# Binder side-chain chemistry against a trypanosomatid RIIa domain-containing protein

A largely helical protein surface, with greasy side chains lying close to polar and charged ones, poses a double problem. A binder has to exclude water from the nonpolar parts while compensating any polar group that loses its water along the way. Here that surface belongs to an RIIa domain-containing protein from Trypanosomatidae, possibly a single domain of it, and the binder is a 71-residue minibinder.

Target sequence: MSGKAPAPLRLRSLKKEDLNYEGRVRAEKHKDELIMDYTAYLAAHPEITPLLHDIMQHLLVQKPDRPLEAMSEFVRTRTSSSL

Starting binder: SSKEELVEIAKEAAKAGIREAEKAGKSGKEKLEFFEEAYELIEEIENSDMSDEKAEFLLFLILQLIKKEKQ

Computed backbone of the complex, before any changes:
């Protein structure tokens, strides 16, 4: 029952499966809203995309044992003043 | 959880990139390194103690980079 996509047509039921279907539809809608919010955020902050490219280049060159720590330090030194 | 769903999506995208880059042989070697590094970063985010909200945003950003690289 878990992980059901809305695609299976014969699984429609007006009772429990409708509630699960609505829950899945709302979860899909929530993800779409998150993607739209993130996309709008990136458009409003055009410095983030070049920063991401710089971060990946940094990681590819350095190949650190702890990529996430290296990324955090890189970002911290460039954008330490956060609101 | 949304974090675990994004981790799975990002890992699958990176693995697909790895498979395609391996099929390209020498011409795919630089892409292979990119996708392997992305995979390691995804695993470190998965295992980190950062908030789920931060993890989800970072995973989304990594997905955009993977998608752009795969073209």
């Amino acid at each position: 029952m878990s992980g059901k996509a809305p695609a299976p047509l014969r699984l429609r039921s007006l009772k429990k499966e409708d509630l699960n279907y609505e829950g899945r539809v709302r979860a899909e809608k929530h993800k779409d809203e998150l993607i739209m919010d993130y996309t709008a955020y990136l458009a409003a902050h055009p410095e983030i995309t070049p920063l991401l490219h710089d971060i990946m280049q940094h990681l590819l060159v350095q190949k650190p044992d702890r990529p996430l720590e290296a990324m955090s330090e890189f970002v911290r030194t460039r954008t330490s003043s956060s609101l | 959880s949304s974090k675990e769903e994004l981790v799975e999506i990002a890992k699958e995208a990176a693995k697909a990139g790895i498979r395609e880059a391996e099929k390209a042989g020498k011409s795919g070697k630089e892409k292979l390194e990119f996708f392997e590094e992305a995979y390691e970063l995804i695993e470190e985010i998965e295992n980190s103690d950062m908030s789920d909200e931060k993890a989800e945003f970072l995973l989304f950003l990594i997905l955009q980079l993977i998608k752009k690289e795969k073209q």

All structures and binding outcomes here are computed, and none has been measured. Each trial makes one mutation in the parent sequence, meaning the best design up to that point, and is judged against it.

## Trial 1: F34->N

Bearing the F34->N substitution, the binder is predicted to bind the target less strongly. The mutation replaces an aromatic ring on binder helix 2 with a small polar amide. Neither version can be placed reliably on the target, so contacts cannot explain the result, although the loss of hydrophobic surface is a plausible cause. F34 stays.

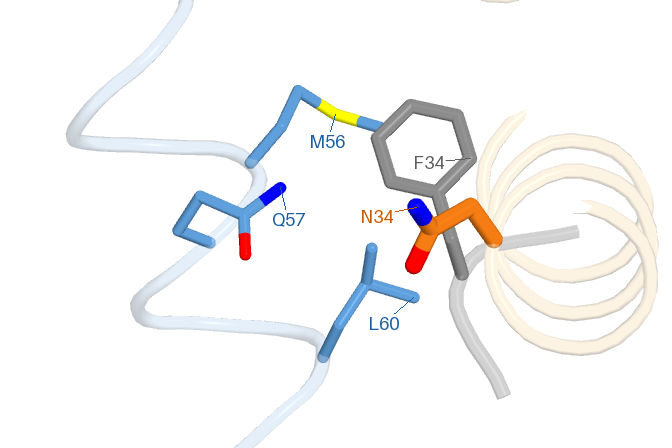
F34->N near target M56, Q57 and L60, with the old side chain in gray, the new one in orange and target residues in blue. Dashes in these pictures mark polar contacts in a single prediction; the text follows the consensus of the predictions, so the two can differ.

## Trial 2: E37->Y

From what the model says, E37->Y likely has little or no effect on binding. An acid on helix 2 becomes a neutral aromatic residue, but the binder's placement is uncertain both before and after. The tie therefore says little about what this position needs, and the parent sequence keeps E37.

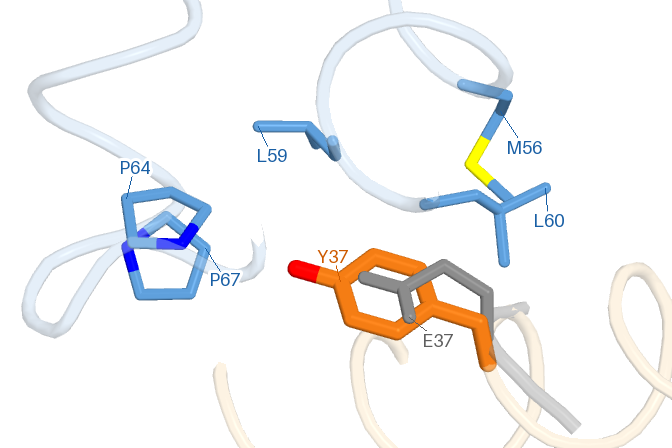
E37->Y, with the old binder laid onto the new pose beside target M56, L59, L60, P64 and P67.

## Trial 3: E40->K

One would expect the E40->K variant to bind the target far more tightly than the parent sequence. With glutamate at this helix 2 position, the model finds no dependable binding arrangement. With lysine it does, and K40 hydrogen-bonds to the backbone of target P64 while resting against target P67.

A proline backbone offers a carbonyl acceptor but no NH donor. Lysine can donate to that oxygen, whereas a carboxylate cannot, and its methylene chain suits the face of a proline ring. That combination probably accounts for the gain. K40 is carried forward.

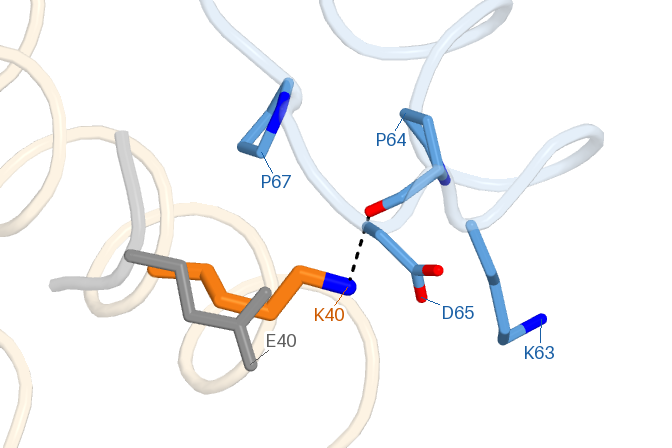
E40->K beside target K63, P64, D65 and P67.

## Trial 4: L58->K

For mutant L58->K, predicted target binding is greatly diminished. In the parent sequence, L58 on helix 3 lies against target M71, a pairing of nonpolar side chains. The lysine variant has no reliable placement, perhaps because burying a charge beside methionine costs too much hydration. L58 is retained.

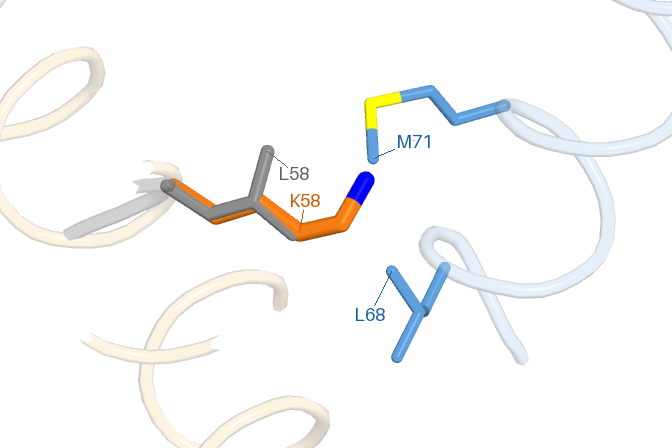
L58->K, with the variant laid onto the earlier design's pose near target L68 and M71.

## Trial 5: F60->I

With the F60->I substitution, the binder is expected to hold the target less strongly. F60 on helix 3 touches target Y38 and L42, while isoleucine keeps only the contact with Y38. The shorter, branched side chain is still hydrophobic but apparently cannot span the patch as the ring does. F60 stays.

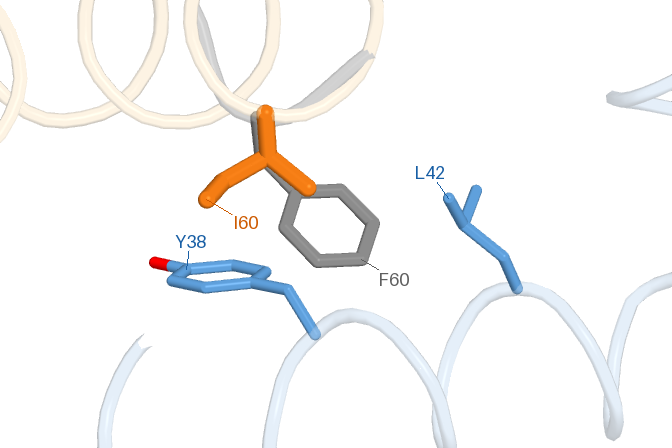
F60->I, with the old binder laid onto the new pose beside target Y38 and L42.

## Trial 6: K40->N

According to the model, K40->N likely diminishes binding. Asparagine loses the hydrogen bond to the target P64 backbone and only grazes target P67. Elsewhere on helix 2, binder E33 loses its packing against target K63. An amide can also donate hydrogen bonds, so the result suggests that lysine's reach, and possibly its charge, matters here. K40 remains.

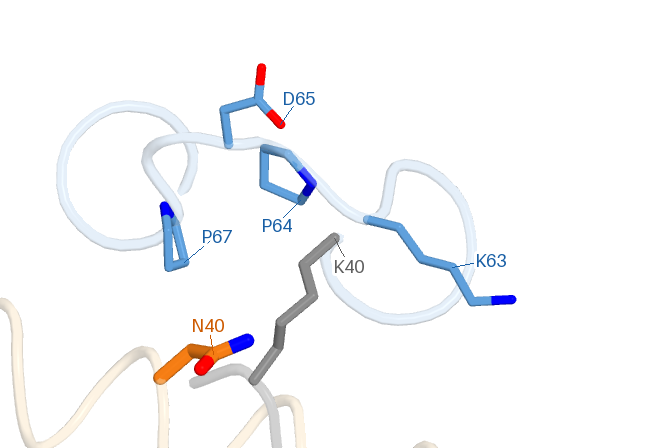
K40->N beside target K63, P64, D65 and P67.

## Trial 7: L61->V

One would expect the L61->V variant to bind more weakly than the parent sequence. Both side chains at this helix 3 position contact target L42 and L52, but the surroundings rearrange. Binder E44 gains packing against target P67, binder F57 reaches target L42, and binder E56 hydrogen-bonds to target Y38. Meanwhile binder E33, L58 and L65 lose their packing against target K63, M71 and M56, respectively.

The binder may be shifting to bring the shorter valine against the target, at a net cost to the fit. L61 is kept.

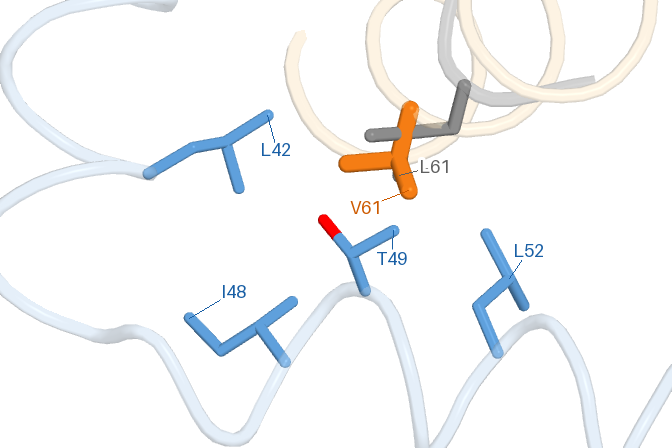
L61->V among target L42, I48, T49 and L52.

## Trial 8: E44->Y

For mutant E44->Y, computed binding is sharply diminished. E44 on helix 2 lies against target R66 and L68, forms a salt bridge with that arginine and hydrogen-bonds to the leucine's backbone. It also sits near the like charge of target E69.

Tyrosine would remove that repulsion, yet the variant cannot be docked with confidence. The carboxylate's favorable interactions probably outweigh its one awkward neighbor, and the ring may also be too bulky. E44 stays.

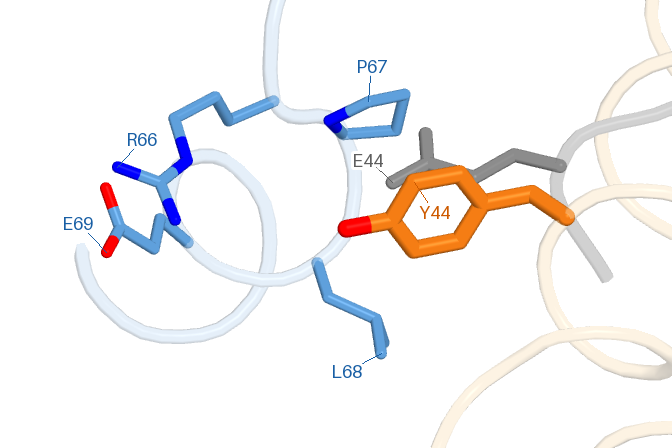
E44->Y beside target R66, P67, L68 and E69.

## Trial 9: K68->E

Bearing the K68->E substitution, the binder is predicted to bind more strongly. Lysine at this position, near the end of helix 3, makes no consistent contact with the target. Glutamate forms a hydrogen bond to target H53. A carboxylate is a good acceptor for a histidine ring NH, so the gain plausibly comes from giving an idle position a partner. E68 joins K40 in the parent sequence.

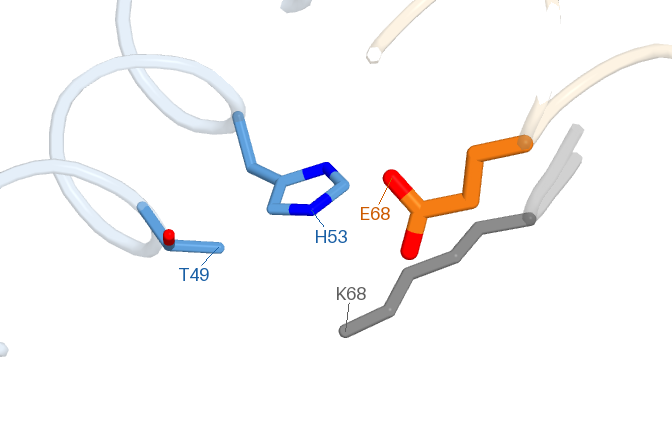
K68->E near target T49 and H53.

## Trial 10: E56->I

From what the model says, E56->I likely weakens binding. Binder E56 on helix 3 only brushes target Y38, and isoleucine makes fuller contact with that ring, so the contacts do not explain the loss. A bulky, beta-branched group may be awkward at this edge of the interface. The mutation is dropped.

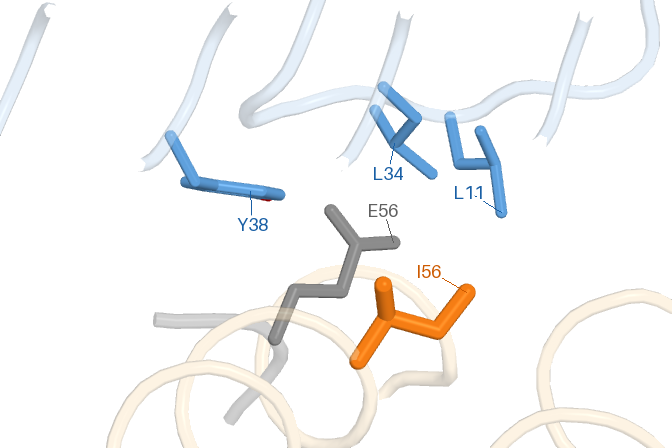
E56->I near target L11, L34 and Y38.

## Trial 11: S48->I

One would expect the S48->I variant to bind far more weakly than the parent sequence. S48 lies in a binder loop and makes only glancing contact with target L68, yet with isoleucine the complex has no trustworthy arrangement. So slight a contact hardly explains so large a loss. Serine may instead allow a loop shape that positions helices 2 and 3, one that isoleucine disfavors. S48 is retained.

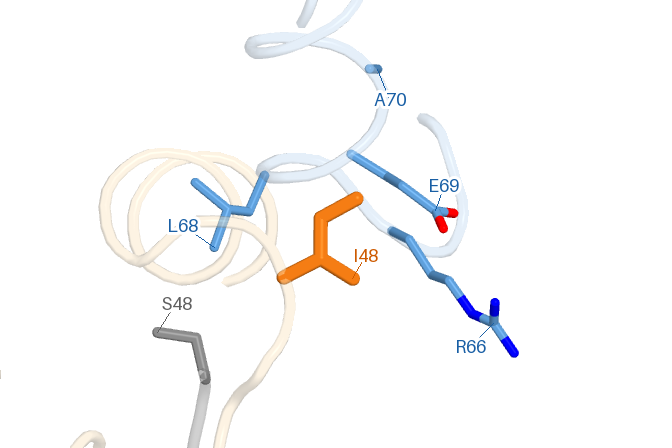
S48->I, with the variant laid onto the earlier design's pose near target R66, L68, E69 and A70.

## Trial 12: L65->W

In mutant L65->W, modelled binding is greatly diminished. Leucine at this helix 3 position sits against target L52 and M56, and tryptophan touches the same residues. However, the hydrogen bond from binder E68 to target H53 disappears. The large indole may prop this end of the helix away from the target, disturbing the polar contact one turn along. L65 stays.

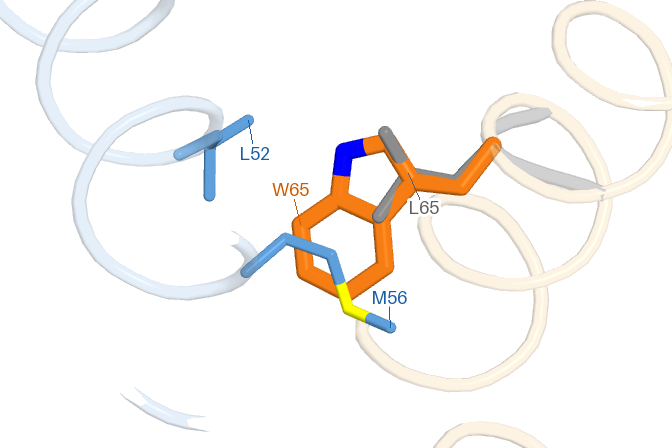
L65->W, with the old binder laid onto the new pose beside target L52 and M56.

## Trial 13: L61->F

Carrying L61->F, the binder is predicted to bind much less strongly. Leucine contacts target L42 and L52, whereas phenylalanine keeps only L52. Binder K40 gains packing against target D65, evidently without making up the difference. Since the smaller valine also lowers predicted binding, this position seems to select for leucine's shape as well as its hydrophobicity. L61 remains.

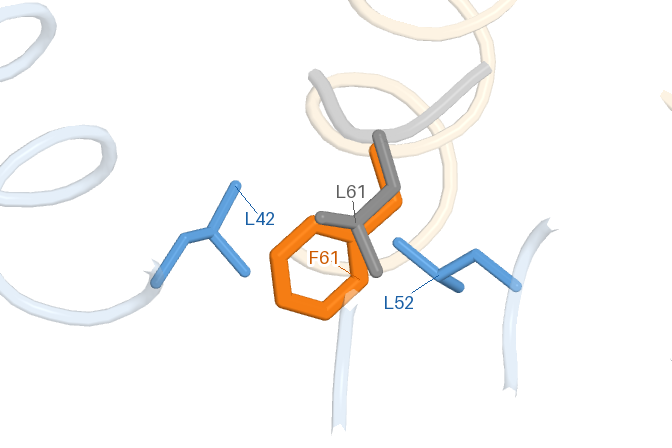
L61->F beside target L42 and L52.

## Trial 14: E56->S

The model indicates that E56->S likely enhances binding. Where glutamate brushes target Y38, serine lightly touches target L34 and Y38. Farther along helix 3, binder L61 gains contact with target I48.

Serine makes little contact itself, so it may help by letting the helix settle more snugly. Removing the charge seems insufficient, because isoleucine does that too and fares worse than glutamate. A preference for a small polar residue fits both results. S56 is carried forward with K40 and E68.

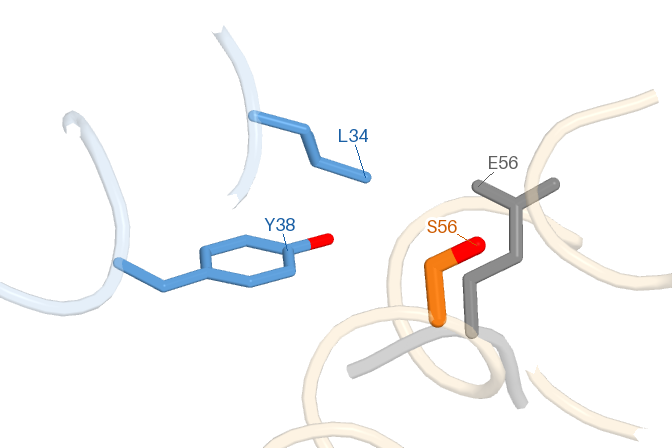
E56->S near target L34 and Y38.

## Trial 15: L61->V

One would expect L61->V, now made alongside S56 and E68, to leave binding far weaker than that of the parent sequence. Valine keeps target L42 and L52 but misses target I48. Binder F57 picks up target L42 and I48, and binder L58 picks up target L52. In exchange, binder L65 loses target M56, and binder E68 loses its hydrogen bond to target H53.

The penalty is larger than in trial 7, possibly because this parent sequence has more contacts that depend on how helix 3 is seated. L61 is kept.

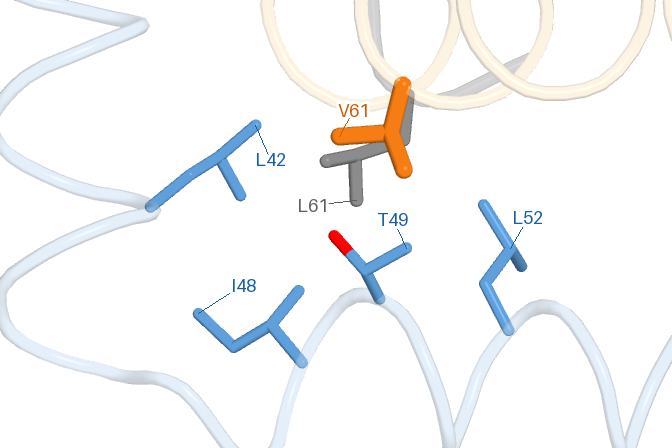
L61->V among target L42, I48, T49 and L52.

## Trial 16: F57->L

For mutant F57->L, predicted binding is severely diminished. F57 on helix 3 nestles against target Y38 and Y41, and its backbone hydrogen-bonds to that same Y38. Leucine retains only the packing against Y38. Its backbone has the same chemistry, so the missing hydrogen bond suggests that the phenyl ring helps to position the main chain as well as covering the tyrosines. F57 stays.

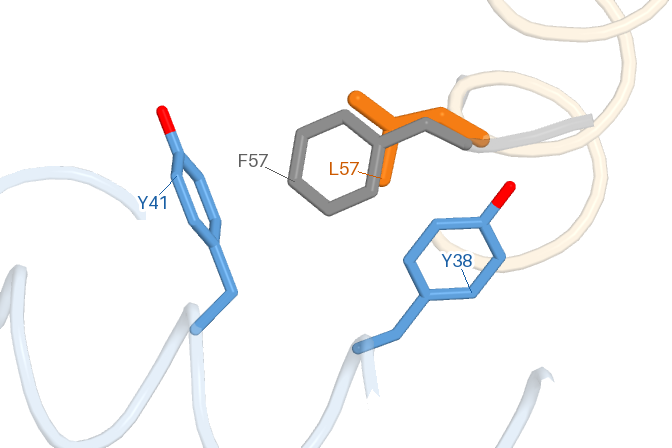
F57->L beside target Y38 and Y41.

## The resulting design

The best design carries E40->K, E56->S and K68->E. It is predicted to bind far better than the starting binder, and its interface is modelled with confidence.

Final binder: SSKEELVEIAKEAAKAGIREAEKAGKSGKEKLEFFEEAYKLIEEIENSDMSDEKASFLLFLILQLIKEEKQ

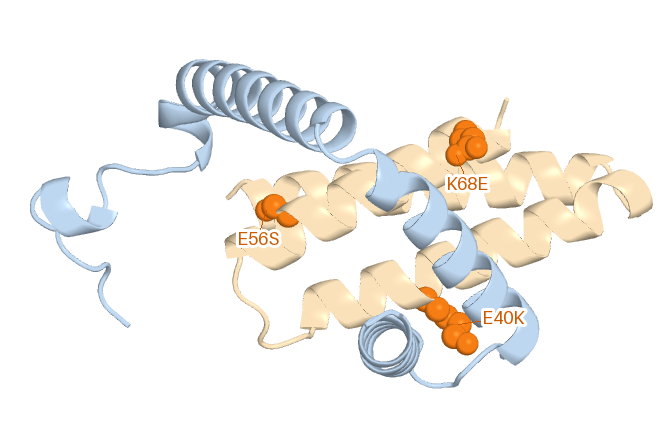
The whole final complex, with the target in pale blue, the binder in pale orange and the side chains that differ from the start as orange spheres.

## What this target wants from a binder

The predictions favor a closely fitted hydrophobic face on binder helix 3. Aromatic rings suit position 57, against target Y38 and Y41, and position 60, against target I35, Y38 and L42. Leucine suits position 58 against target M71, position 61 against target L42, I48 and L52, and position 65 against target L52 and M56.

Around that face, they favor specific polar partners: lysine at binder position 40 for the target P64 backbone, glutamate at 44 for target R66 and the L68 backbone, and glutamate at 68 for target H53. Serine is preferred to isoleucine at binder positions 48 and 56.

The modelled interface also places binder F34 and E37 against target M56 and L60, binder E33 in a salt bridge with target K63, and binder L41, I45 and M50 against target L68. The trials say little or nothing about alternatives there.

The predictions argue against a positive charge at binder position 58, smaller aliphatic replacements for the rings at 57 and 60, and aromatic bulk at 44, 61 or 65. They also disfavor shortening the leucine at 61 and placing an acid or a short amide at 40.